# Nanobody swaps against a Bacteroidota luciferase domain-containing protein

Target: MFLFIIKYFGFLKHVPGLPHVFDGLLRLYTLLFNFRLLEAIDEIEAELVTWENVTTSLHKYGGLQFNYNGKELGHIHSNGLLDMPLSRIVKQRLMLQDKRVKDHHSFVNSGWISVYMNSPKDSVLAITLFKTSYQQLRDRDLCLTQKETPC

Starting nanobody (numbered sequentially): QVQLVESGGGVVQPGRSLRLSCAASGSILLLDETGWYRQAPGKQRELVASIALMGVFINYADSVKGRFTISRDNSKNTMYLQMNSLKPEDTAVYYCYARKESIGKPDFGKTYDYWGQGTQVTVSS

Here is the predicted structure of the unmutated complex.
């Protein structure tokens, strides 16, 4: 369902408000057929909002976005699709180590990954991946503010 | 709290192999670094091998490079050390270890270290 809609109706994501209506429909579908996945998403949010300098926002194309000092850590659509920006090197190595980590459905030649969460068992992987993204952004920020070494 | 339990130690002849296992009581994915240290009689504890960042970074002591291989199985919450071409100088108590960094309140930036009880490896004729 989700990939079919992206494939044939992806141009609609540029219509203001429409991605949020679509994610609302994904949330309703998940509530009806996999409500424990919504509970897992809530648990991930509850954990990440305790992290220093992390905020949440509505993702541009629907879903829950997490930010570190205004920069995106990643986002989760209401169907459990997690999209996350990482460095290309970290992405390549992670994909070798864990088959659940895949190329991003749209940005294949980037550091972006996708994880298709299906159950609460996937929340540990999701939190660990968010921690990885957090540590990369924090380390870059620390490097930039110290002025003693190149980044 | 994470508990770590080592197994697989023993007495072997030089040139032989052993495989150490370390079982974790919780999810090994939540640990920022896991690895193996060893302590020979009368010596300080030294790093043997470590895995960080979900397996992205792997480090070995120079004395074991090419002979030892660290790995883990996230589904079994178990870490392994394959020790090939063992030498008498590899004789030590081997400790499984893990490290976790807190990035949530109230302990932002605090690290927690976890140690196993150790398993004896003896390499002798």
């Amino acid at each position: 369902m989700f990939l079919f809609i992206i494939k044939y109706f992806g141009f609609l994501k540029h219509v203001p408000g429409l991605p949020h209506v679509f994610d609302g429909l994904l949330r309703l579908y998940t509530l009806l057929f996999n409500f424990r996945l919504l509970e897992a998403i809530d648990e991930i949010e509850a954990e990440l909002v305790t992290w220093e300098n992390v905020t949440t926002s509505l993702h541009k194309y629907g879903g829950l976005q997490f930010n570190y000092n205004g920069k995106e850590l990643g986002h989760i659509h209401s169907n459990g699709l997690l999209d996350m920006p990482l460095s290309r090197i970290v992405k390549q190595r992670l994909m070798l180590q864990d088959k659940r980590v895949k190329d991003h459905h749209s940005f294949v030649n980037s550091g972006w990954i996708s994880v298709y969460m299906n159950s609460p068992k996937d929340s540990v992987l999701a939190i660990t991946l968010f921690k990885t993204s957090y540590q990369q952004l924090r380390d870059r920020d620390l490097c930039l503010t110290q002025k003693e070494t190149p980044c | 709290q994470v508990q770590l339990v080592e197994s697989g130690g023993g007495v072997v002849q030089p040139g032989r192999s052993l495989r150490l296992s370390c079982a974790a009581s919780g999810s090994i994915l939540l640990l920022d670094e896991t690895g193996w240290y060893r302590q020979a009689p009368g010596k300080q504890r030294e790093l043997v091998a470590s895995i960080a960042l979900m397996g992205v970074f792997i480090n070995y002591a120079d004395s074991v490079k090419g002979r030892f291989t660290i790995s883990r199985d996230n589904s079994k919450n178990t870490m392994y050390l394959q020790m090939n071409s063992l030498k008498p100088e590899d004789t030590a108590v081997y400790y499984c270890y893990a490290r976790k960094e807190s990035i949530g309140k109230p302990d932002f930036g605090k690290t927690y270290d976890y140690w196993g009880q150790g398993t004896q490896v003896t390499v002798s004729s």

All structures and outcomes here are computed predictions, and real binding may differ.

## Phe57 to Gln, Gly104 to Tyr

Q: The binder's Phe57 (CDR2) grazes target Arg93, and Gly104 (CDR3) grazes target Thr50 and Trp51. How is this variant predicted to bind compared with the start?

A: More weakly, so the start stays. Tyr104 hydrogen-bonds to target Glu47 and Trp51, but Gln57 makes no lasting contact and binder Glu101 loses its bond to target Gln135. The losses may outweigh the gains.

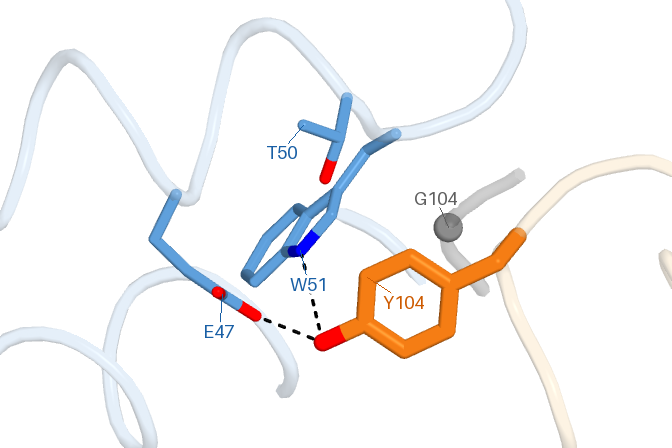
Gly104 to Tyr beside target Glu47, Thr50 and Trp51, with the old side chain gray, the new orange and target residues blue. Dashes in these pictures mark polar contacts in a single prediction; the discussion ignores those that don't recur across predictions.

## Ile103 to Leu, Gly104 to Ser

Q: Ile103 (CDR3) rests against target Trp51, Lys131 and Tyr134 and bonds backbone to backbone with Glu52. Gly104 skims target Thr50 and Trp51. What do these swaps do to predicted affinity?

A: They raise it, and both carry forward. Leu103 keeps the same partners, while Ser104 hydrogen-bonds to target Thr50. That small polar addition plausibly helps, though neither swap is tested alone.

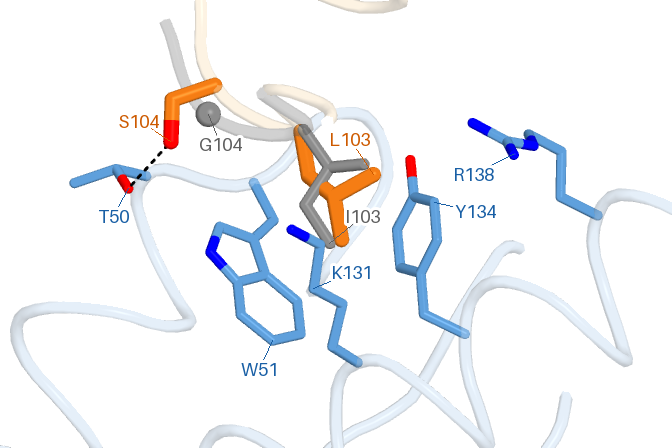
Ile103 to Leu and Gly104 to Ser, with target Thr50, Trp51, Lys131 and Tyr134.

## Leu53 to Phe, Phe108 to Leu

Q: Leu53 (CDR2) touches target Val90 and Thr132, and Phe108 (CDR3) touches target Glu52 and Tyr134. Are the swaps positive, negative or null for predicted affinity?

A: Negative, most likely. Phe53 only brushes target Leu94 and Gln135, and Leu108 loses Tyr134. One side chain may be too bulky, the other too short.

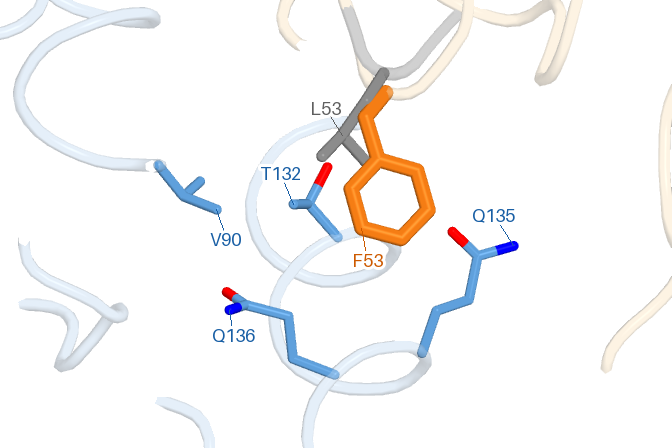
Leu53 to Phe near target Val90, Thr132 and Gln135.

## Leu29 to Asn, Val56 to Thr

Q: Leu29 (CDR1) touches target Val124 and bonds to Thr128 through its backbone. Val56 (CDR2) lies against target Arg93 and Leu94. Is modelled binding tightened or loosened?

A: Greatly loosened, by the look of it. Thr56 keeps its partners, but Asn29 loses target Val124, and binder Leu53 leaves target Val90 and Thr132. Polar groups probably suit these greasy spots poorly.

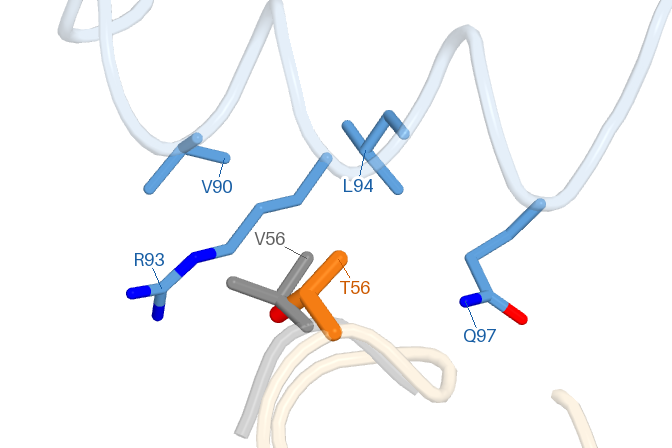
Val56 to Thr near target Val90, Arg93 and Leu94.

## Leu103 to Lys, Phe108 to Ala

Q: Leu103 nestles among target Trp51, Lys131 and Tyr134, while Phe108 meets target Glu52 and Tyr134. How does predicted affinity change?

A: It falls. Lys103 loses target Lys131, perhaps through like-charge repulsion, and Ala108 no longer reaches Tyr134.

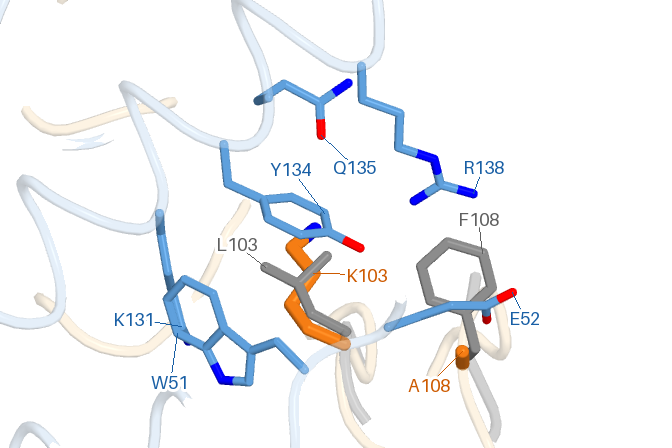
Leu103 to Lys and Phe108 to Ala, with target Trp51, Glu52, Lys131 and Tyr134.

## Asp32 to Ser, Leu103 to Asp

Q: Asp32 (CDR1) forms a salt bridge with target Lys131 and a hydrogen bond with Gln135. Leu103 lies between target Trp51 and Tyr134. How is this variant expected to bind compared with the best design so far?

A: Far more weakly, with no reliable placement on the target. Removing a charge pair and putting a charge between aromatic rings could each be costly.

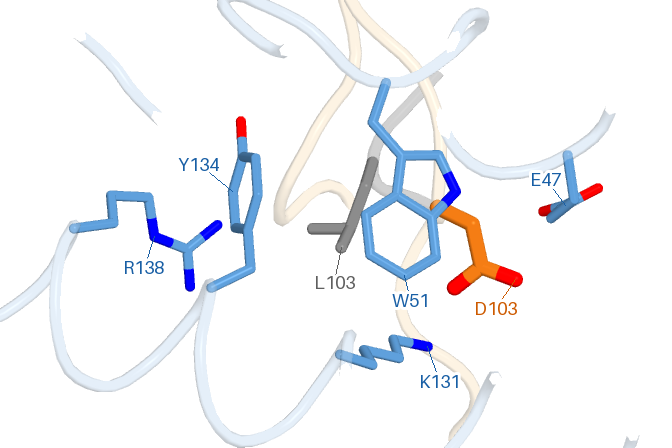
Leu103 to Asp, overlaid on the earlier design's pose, near target Trp51, Lys131 and Tyr134.

## Leu31 to Phe, Met54 to Phe

Q: Leu31 (CDR1) has no regular target partner. Met54 (CDR2) touches target Leu94, Thr128 and Leu129. What do these swaps do to predicted affinity?

A: They raise it, and both are kept. Phe54 spans target Val90, Leu94, Thr128 and Thr132, and its backbone bonds to Gln97. The ring probably fills this largely nonpolar patch better. Phe31 stays off the target but could contribute indirectly.

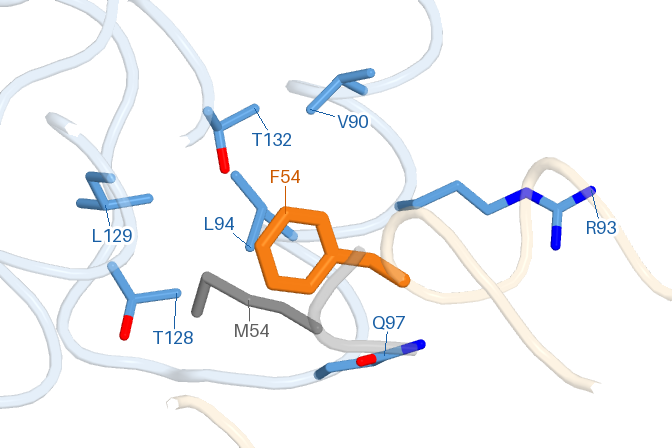
Met54 to Phe among target Val90, Leu94, Gln97, Thr128 and Thr132.

## Gly55 to Asn, Leu103 to Phe

Q: The backbone of Gly55 (CDR2) bonds to target Arg93, and Leu103 contacts target Trp51, Lys131 and Tyr134. Are the swaps positive, negative or null for predicted affinity?

A: Strongly negative, most likely, and no dependable bound structure emerges. The loop may need glycine's flexibility, or the ring may crowd position 103.

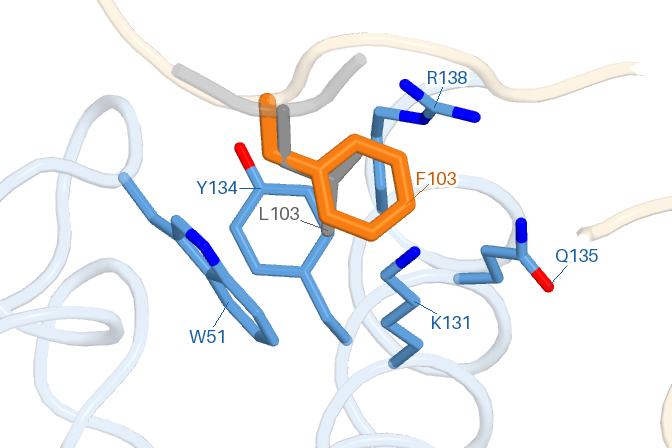
Leu103 to Phe near target Trp51, Lys131 and Tyr134.

## Leu29 to Phe, Leu103 to Glu

Q: Leu29 now touches and backbone-bonds to target Thr128. Leu103 sits against target Trp51, Lys131 and Tyr134. Is modelled binding tightened or loosened?

A: Much loosened, it seems, with the binder's position left uncertain. As with aspartate, an acid at 103 may dislike its aromatic neighbors despite nearby target Lys131, though Phe29 could share the cost.

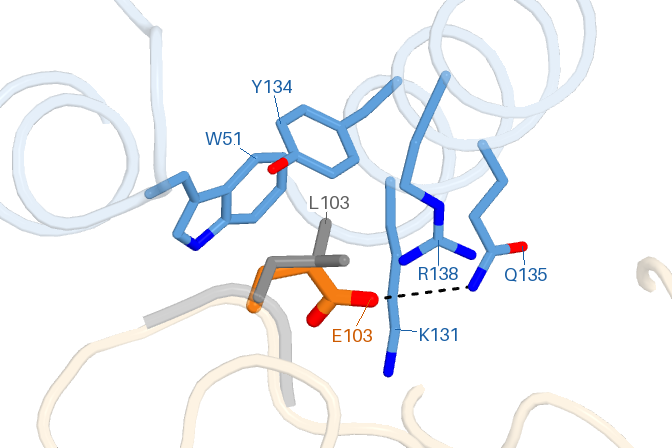
Leu103 to Glu near target Trp51, Lys131 and Tyr134.

## Leu29 to Phe, Phe54 to Ile

Q: Leu29 meets target Thr128, and Phe54 covers target Val90, Leu94, Thr128 and Thr132. How does predicted affinity change?

A: It falls. Phe29 adds target Val124 and Leu125, but Ile54 gives up Val90, Thr132 and the backbone bond to Gln97. Coverage at 54 may matter more than extra contact at 29.

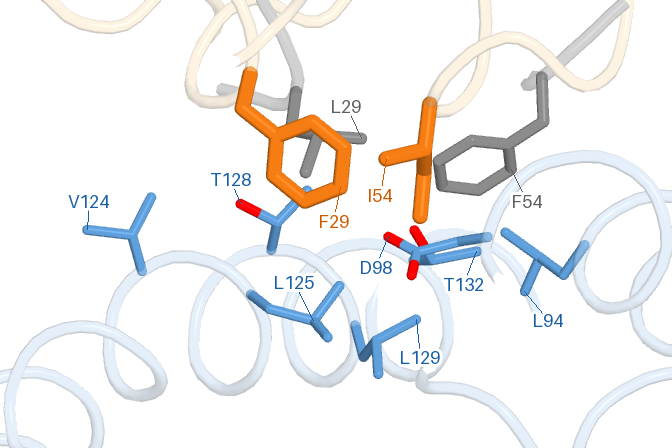
Phe54 to Ile and Leu29 to Phe, with target Leu94, Val124, Leu125, Thr128 and Thr132.

## Leu30 to Ile, Phe57 to Leu

Q: Leu30 (CDR1) leans on target Val124, while Phe57 has no consistent target contact. How is this variant expected to bind compared with the best design so far?

A: More tightly, and both swaps carry forward. Ile30 only skims target Val124, Thr128 and Lys131, and Leu57 stays clear. The contacts do not explain the gain.

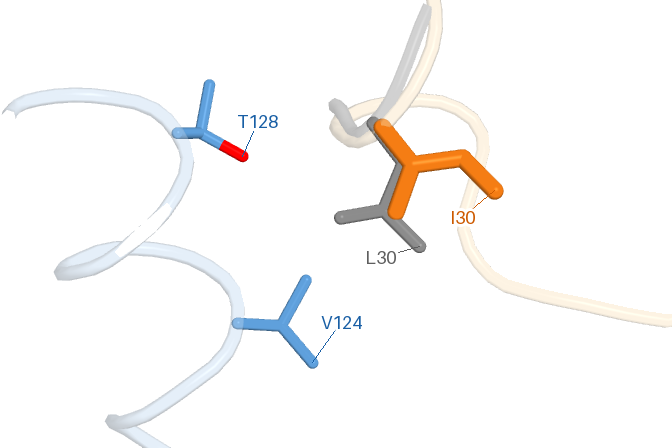
Leu30 to Ile beside target Val124 and Thr128.

## Ile30 to Ser, Phe54 to Thr

Q: Ile30 brushes target Val124, Thr128 and Lys131. Phe54 fills the patch around target Val90, Leu94, Thr128 and Thr132. What do these swaps do to predicted affinity?

A: They lower it sharply. Ser30 just grazes target Thr128, Thr54 keeps only Val90, and binder Leu53 and Val56 lose contacts too. A small polar residue probably leaves the patch underfilled.

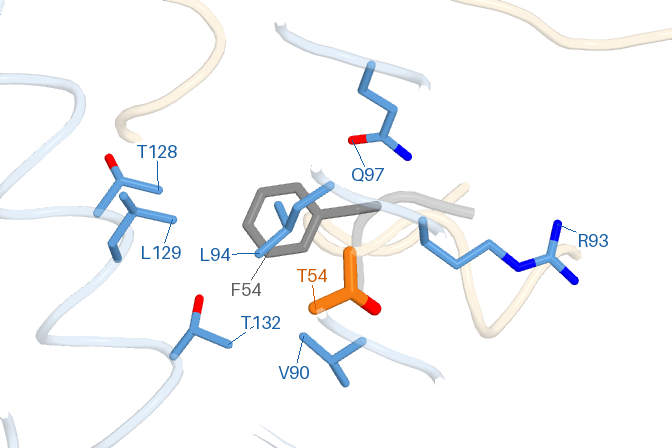
Phe54 to Thr among target Val90, Leu94, Thr128 and Thr132.

## Leu29 to Phe, Phe54 to Tyr

Q: Leu29 now touches target Leu125 and backbone-bonds to Thr128. Phe54 lies between target Leu94 and Thr128. Are the swaps positive, negative or null for predicted affinity?

A: Very negative, most likely, with no trustworthy docking. An earlier Phe29 variant still docked, so suspicion falls on burying tyrosine's hydroxyl, without proof.

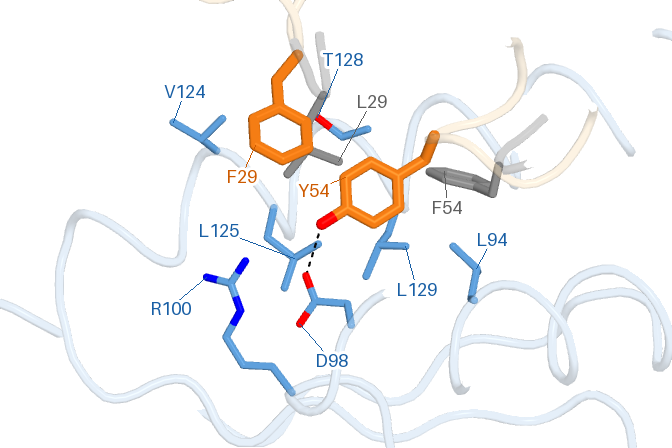
Phe54 to Tyr and Leu29 to Phe, with target Leu94, Val124, Leu125 and Thr128.

## Asp32 to Asn, Ser104 to Tyr

Q: Asp32 pairs with target Lys131 and Gln135, and Ser104 hydrogen-bonds to target Thr50. Is modelled binding tightened or loosened?

A: Greatly loosened, apparently, and no clear arrangement results. Neutral asparagine cannot form the salt bridge. Tyr104 docked in an earlier, weaker variant, so the missing charge may be the larger problem.

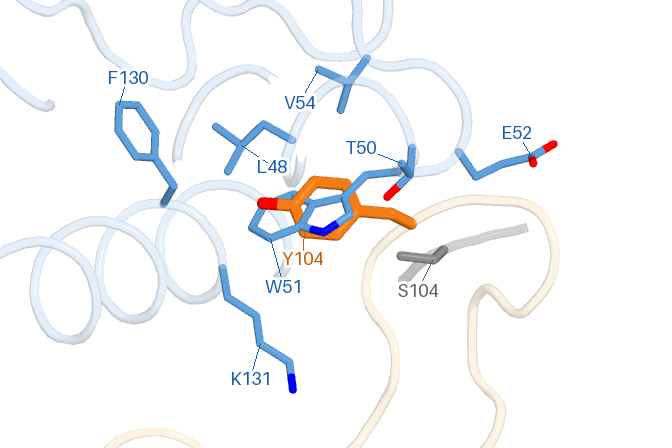
Ser104 to Tyr, overlaid on the earlier design's pose, near target Thr50, Trp51 and Glu52.

## Ile30 to Glu, Leu103 to Tyr

Q: Ile30 lightly touches target Val124, Thr128 and Lys131, and Leu103 adjoins target Trp51, Lys131 and Tyr134. How does predicted affinity change?

A: It falls steeply. Glu30 forms no salt bridge. Tyr103 gains a hydrogen bond to target Gln135, but binder Asp32 loses its own, and binder Leu53 and Phe54 leave target Val90. The larger ring may shift the whole binder.

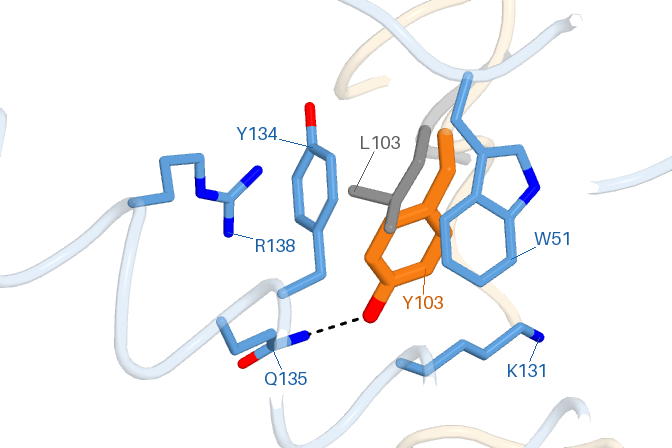
Leu103 to Tyr near target Trp51, Lys131, Tyr134 and Gln135.

## Leu53 to Ser, Glu101 to Gln

Q: Leu53 touches target Val90. Glu101 (CDR3) forms a salt bridge with target Arg138 and hydrogen bonds with Gln135 and Lys131. How is this variant expected to bind compared with the best design so far?

A: Far more weakly. Ser53 falls out of contact, and Gln101 keeps only the backbone bond to target Lys131. Lost nonpolar contact and lost charge may both count.

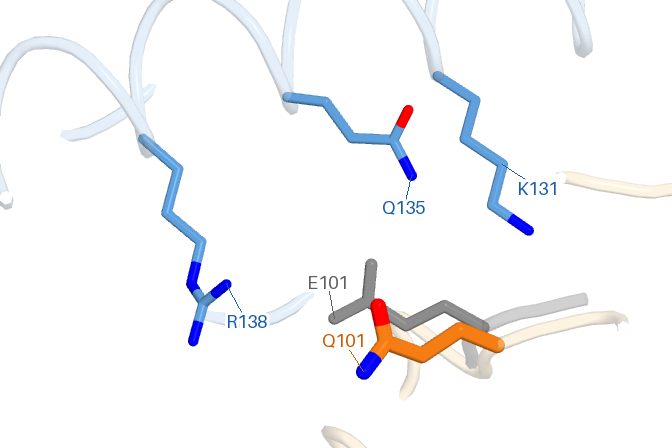
Glu101 to Gln beside target Lys131, Gln135 and Arg138.

## Leu103 to Tyr, Phe108 to Trp

Q: Leu103 contacts target Trp51, Lys131 and Tyr134, and Phe108 contacts target Glu52 and Tyr134. What do these swaps do to predicted affinity?

A: They lower it greatly. Tyr103 again bonds to target Gln135, and Trp108 bonds to Glu52 but loses Tyr134. CDR2 again loses contact with target Val90, suggesting that bulk at 103 disturbs the fit elsewhere.

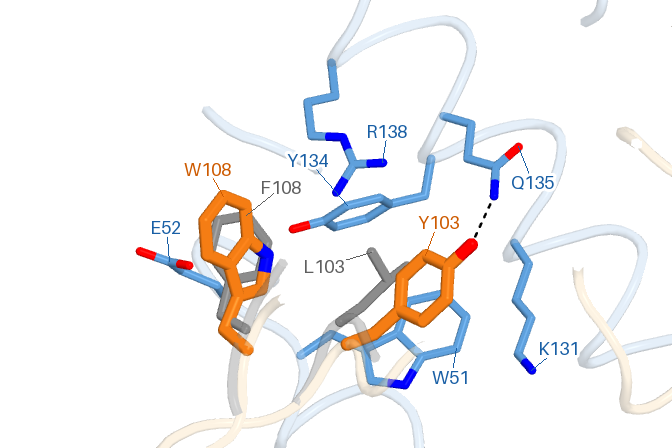
Leu103 to Tyr and Phe108 to Trp, with target Trp51, Glu52, Tyr134 and Gln135.

## Asp32 to Arg, Phe54 to Leu

Q: Asp32 pairs with target Lys131 and Gln135, while Phe54 spans target Val90, Leu94, Thr128 and Thr132. Are the swaps positive, negative or null for predicted affinity?

A: Strongly negative, most likely, and the binder finds no convincing position. Arg32 probably repels target Lys131, and leucine may cover less than the ring.

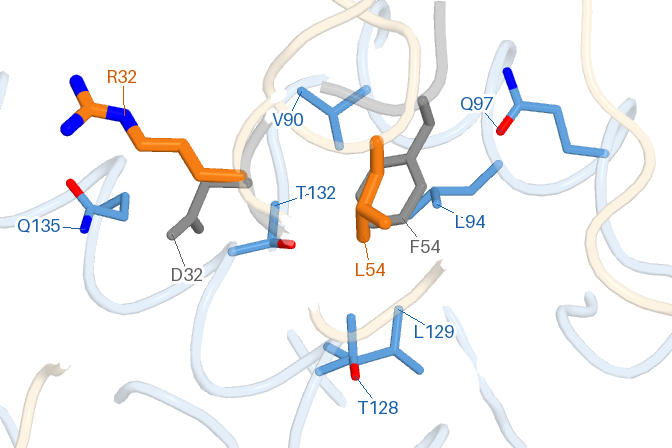
Phe54 to Leu and Asp32 to Arg, with target Val90, Leu94, Thr128, Thr132 and Gln135.

## The resulting design

The best design overall combines Leu30 to Ile, Leu31 to Phe, Met54 to Phe, Phe57 to Leu, Ile103 to Leu and Gly104 to Ser. It is predicted to bind far better than the start, with a confidently modelled interface.

Final sequence: QVQLVESGGGVVQPGRSLRLSCAASGSILIFDETGWYRQAPGKQRELVASIALFGVLINYADSVKGRFTISRDNSKNTMYLQMNSLKPEDTAVYYCYARKESLSKPDFGKTYDYWGQGTQVTVSS

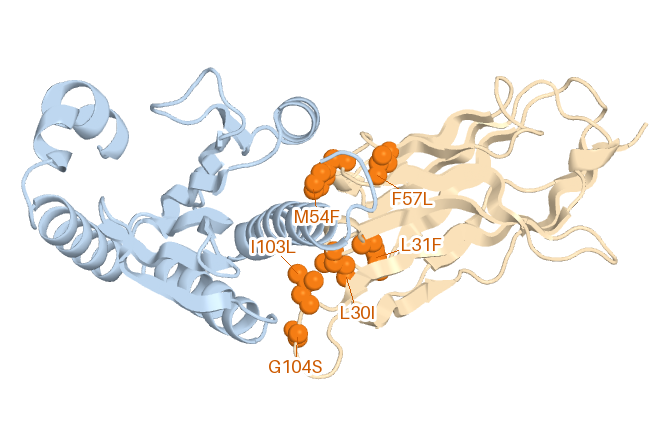
The final complex, target pale blue and binder pale orange, with side chains that differ from the start as orange spheres.

## What this target wants

Because swaps come in pairs, each position's preference is an inference. The predictions favor a nonpolar CDR2, with Phe54 over target Val90, Leu94, Thr128 and Thr132, flanked by Leu53, Gly55 and Val56. In CDR1, they favor Leu29 beside target Leu125 and Thr128, and acidic Asp32 facing Lys131.

In CDR3, they favor acidic Glu101 facing target Arg138, a medium aliphatic residue such as Leu103 between Trp51 and Tyr134, small polar Ser104 at Thr50, and Phe108 against Tyr134. The backbones of binder residues 103 and 105 pair with target Glu52 and Thr50.

They argue against removing either acid, placing a charge or ring at 103, putting tyrosine at 104, and making 54 smaller or more polar. New contacts are not enough when established ones are lost elsewhere.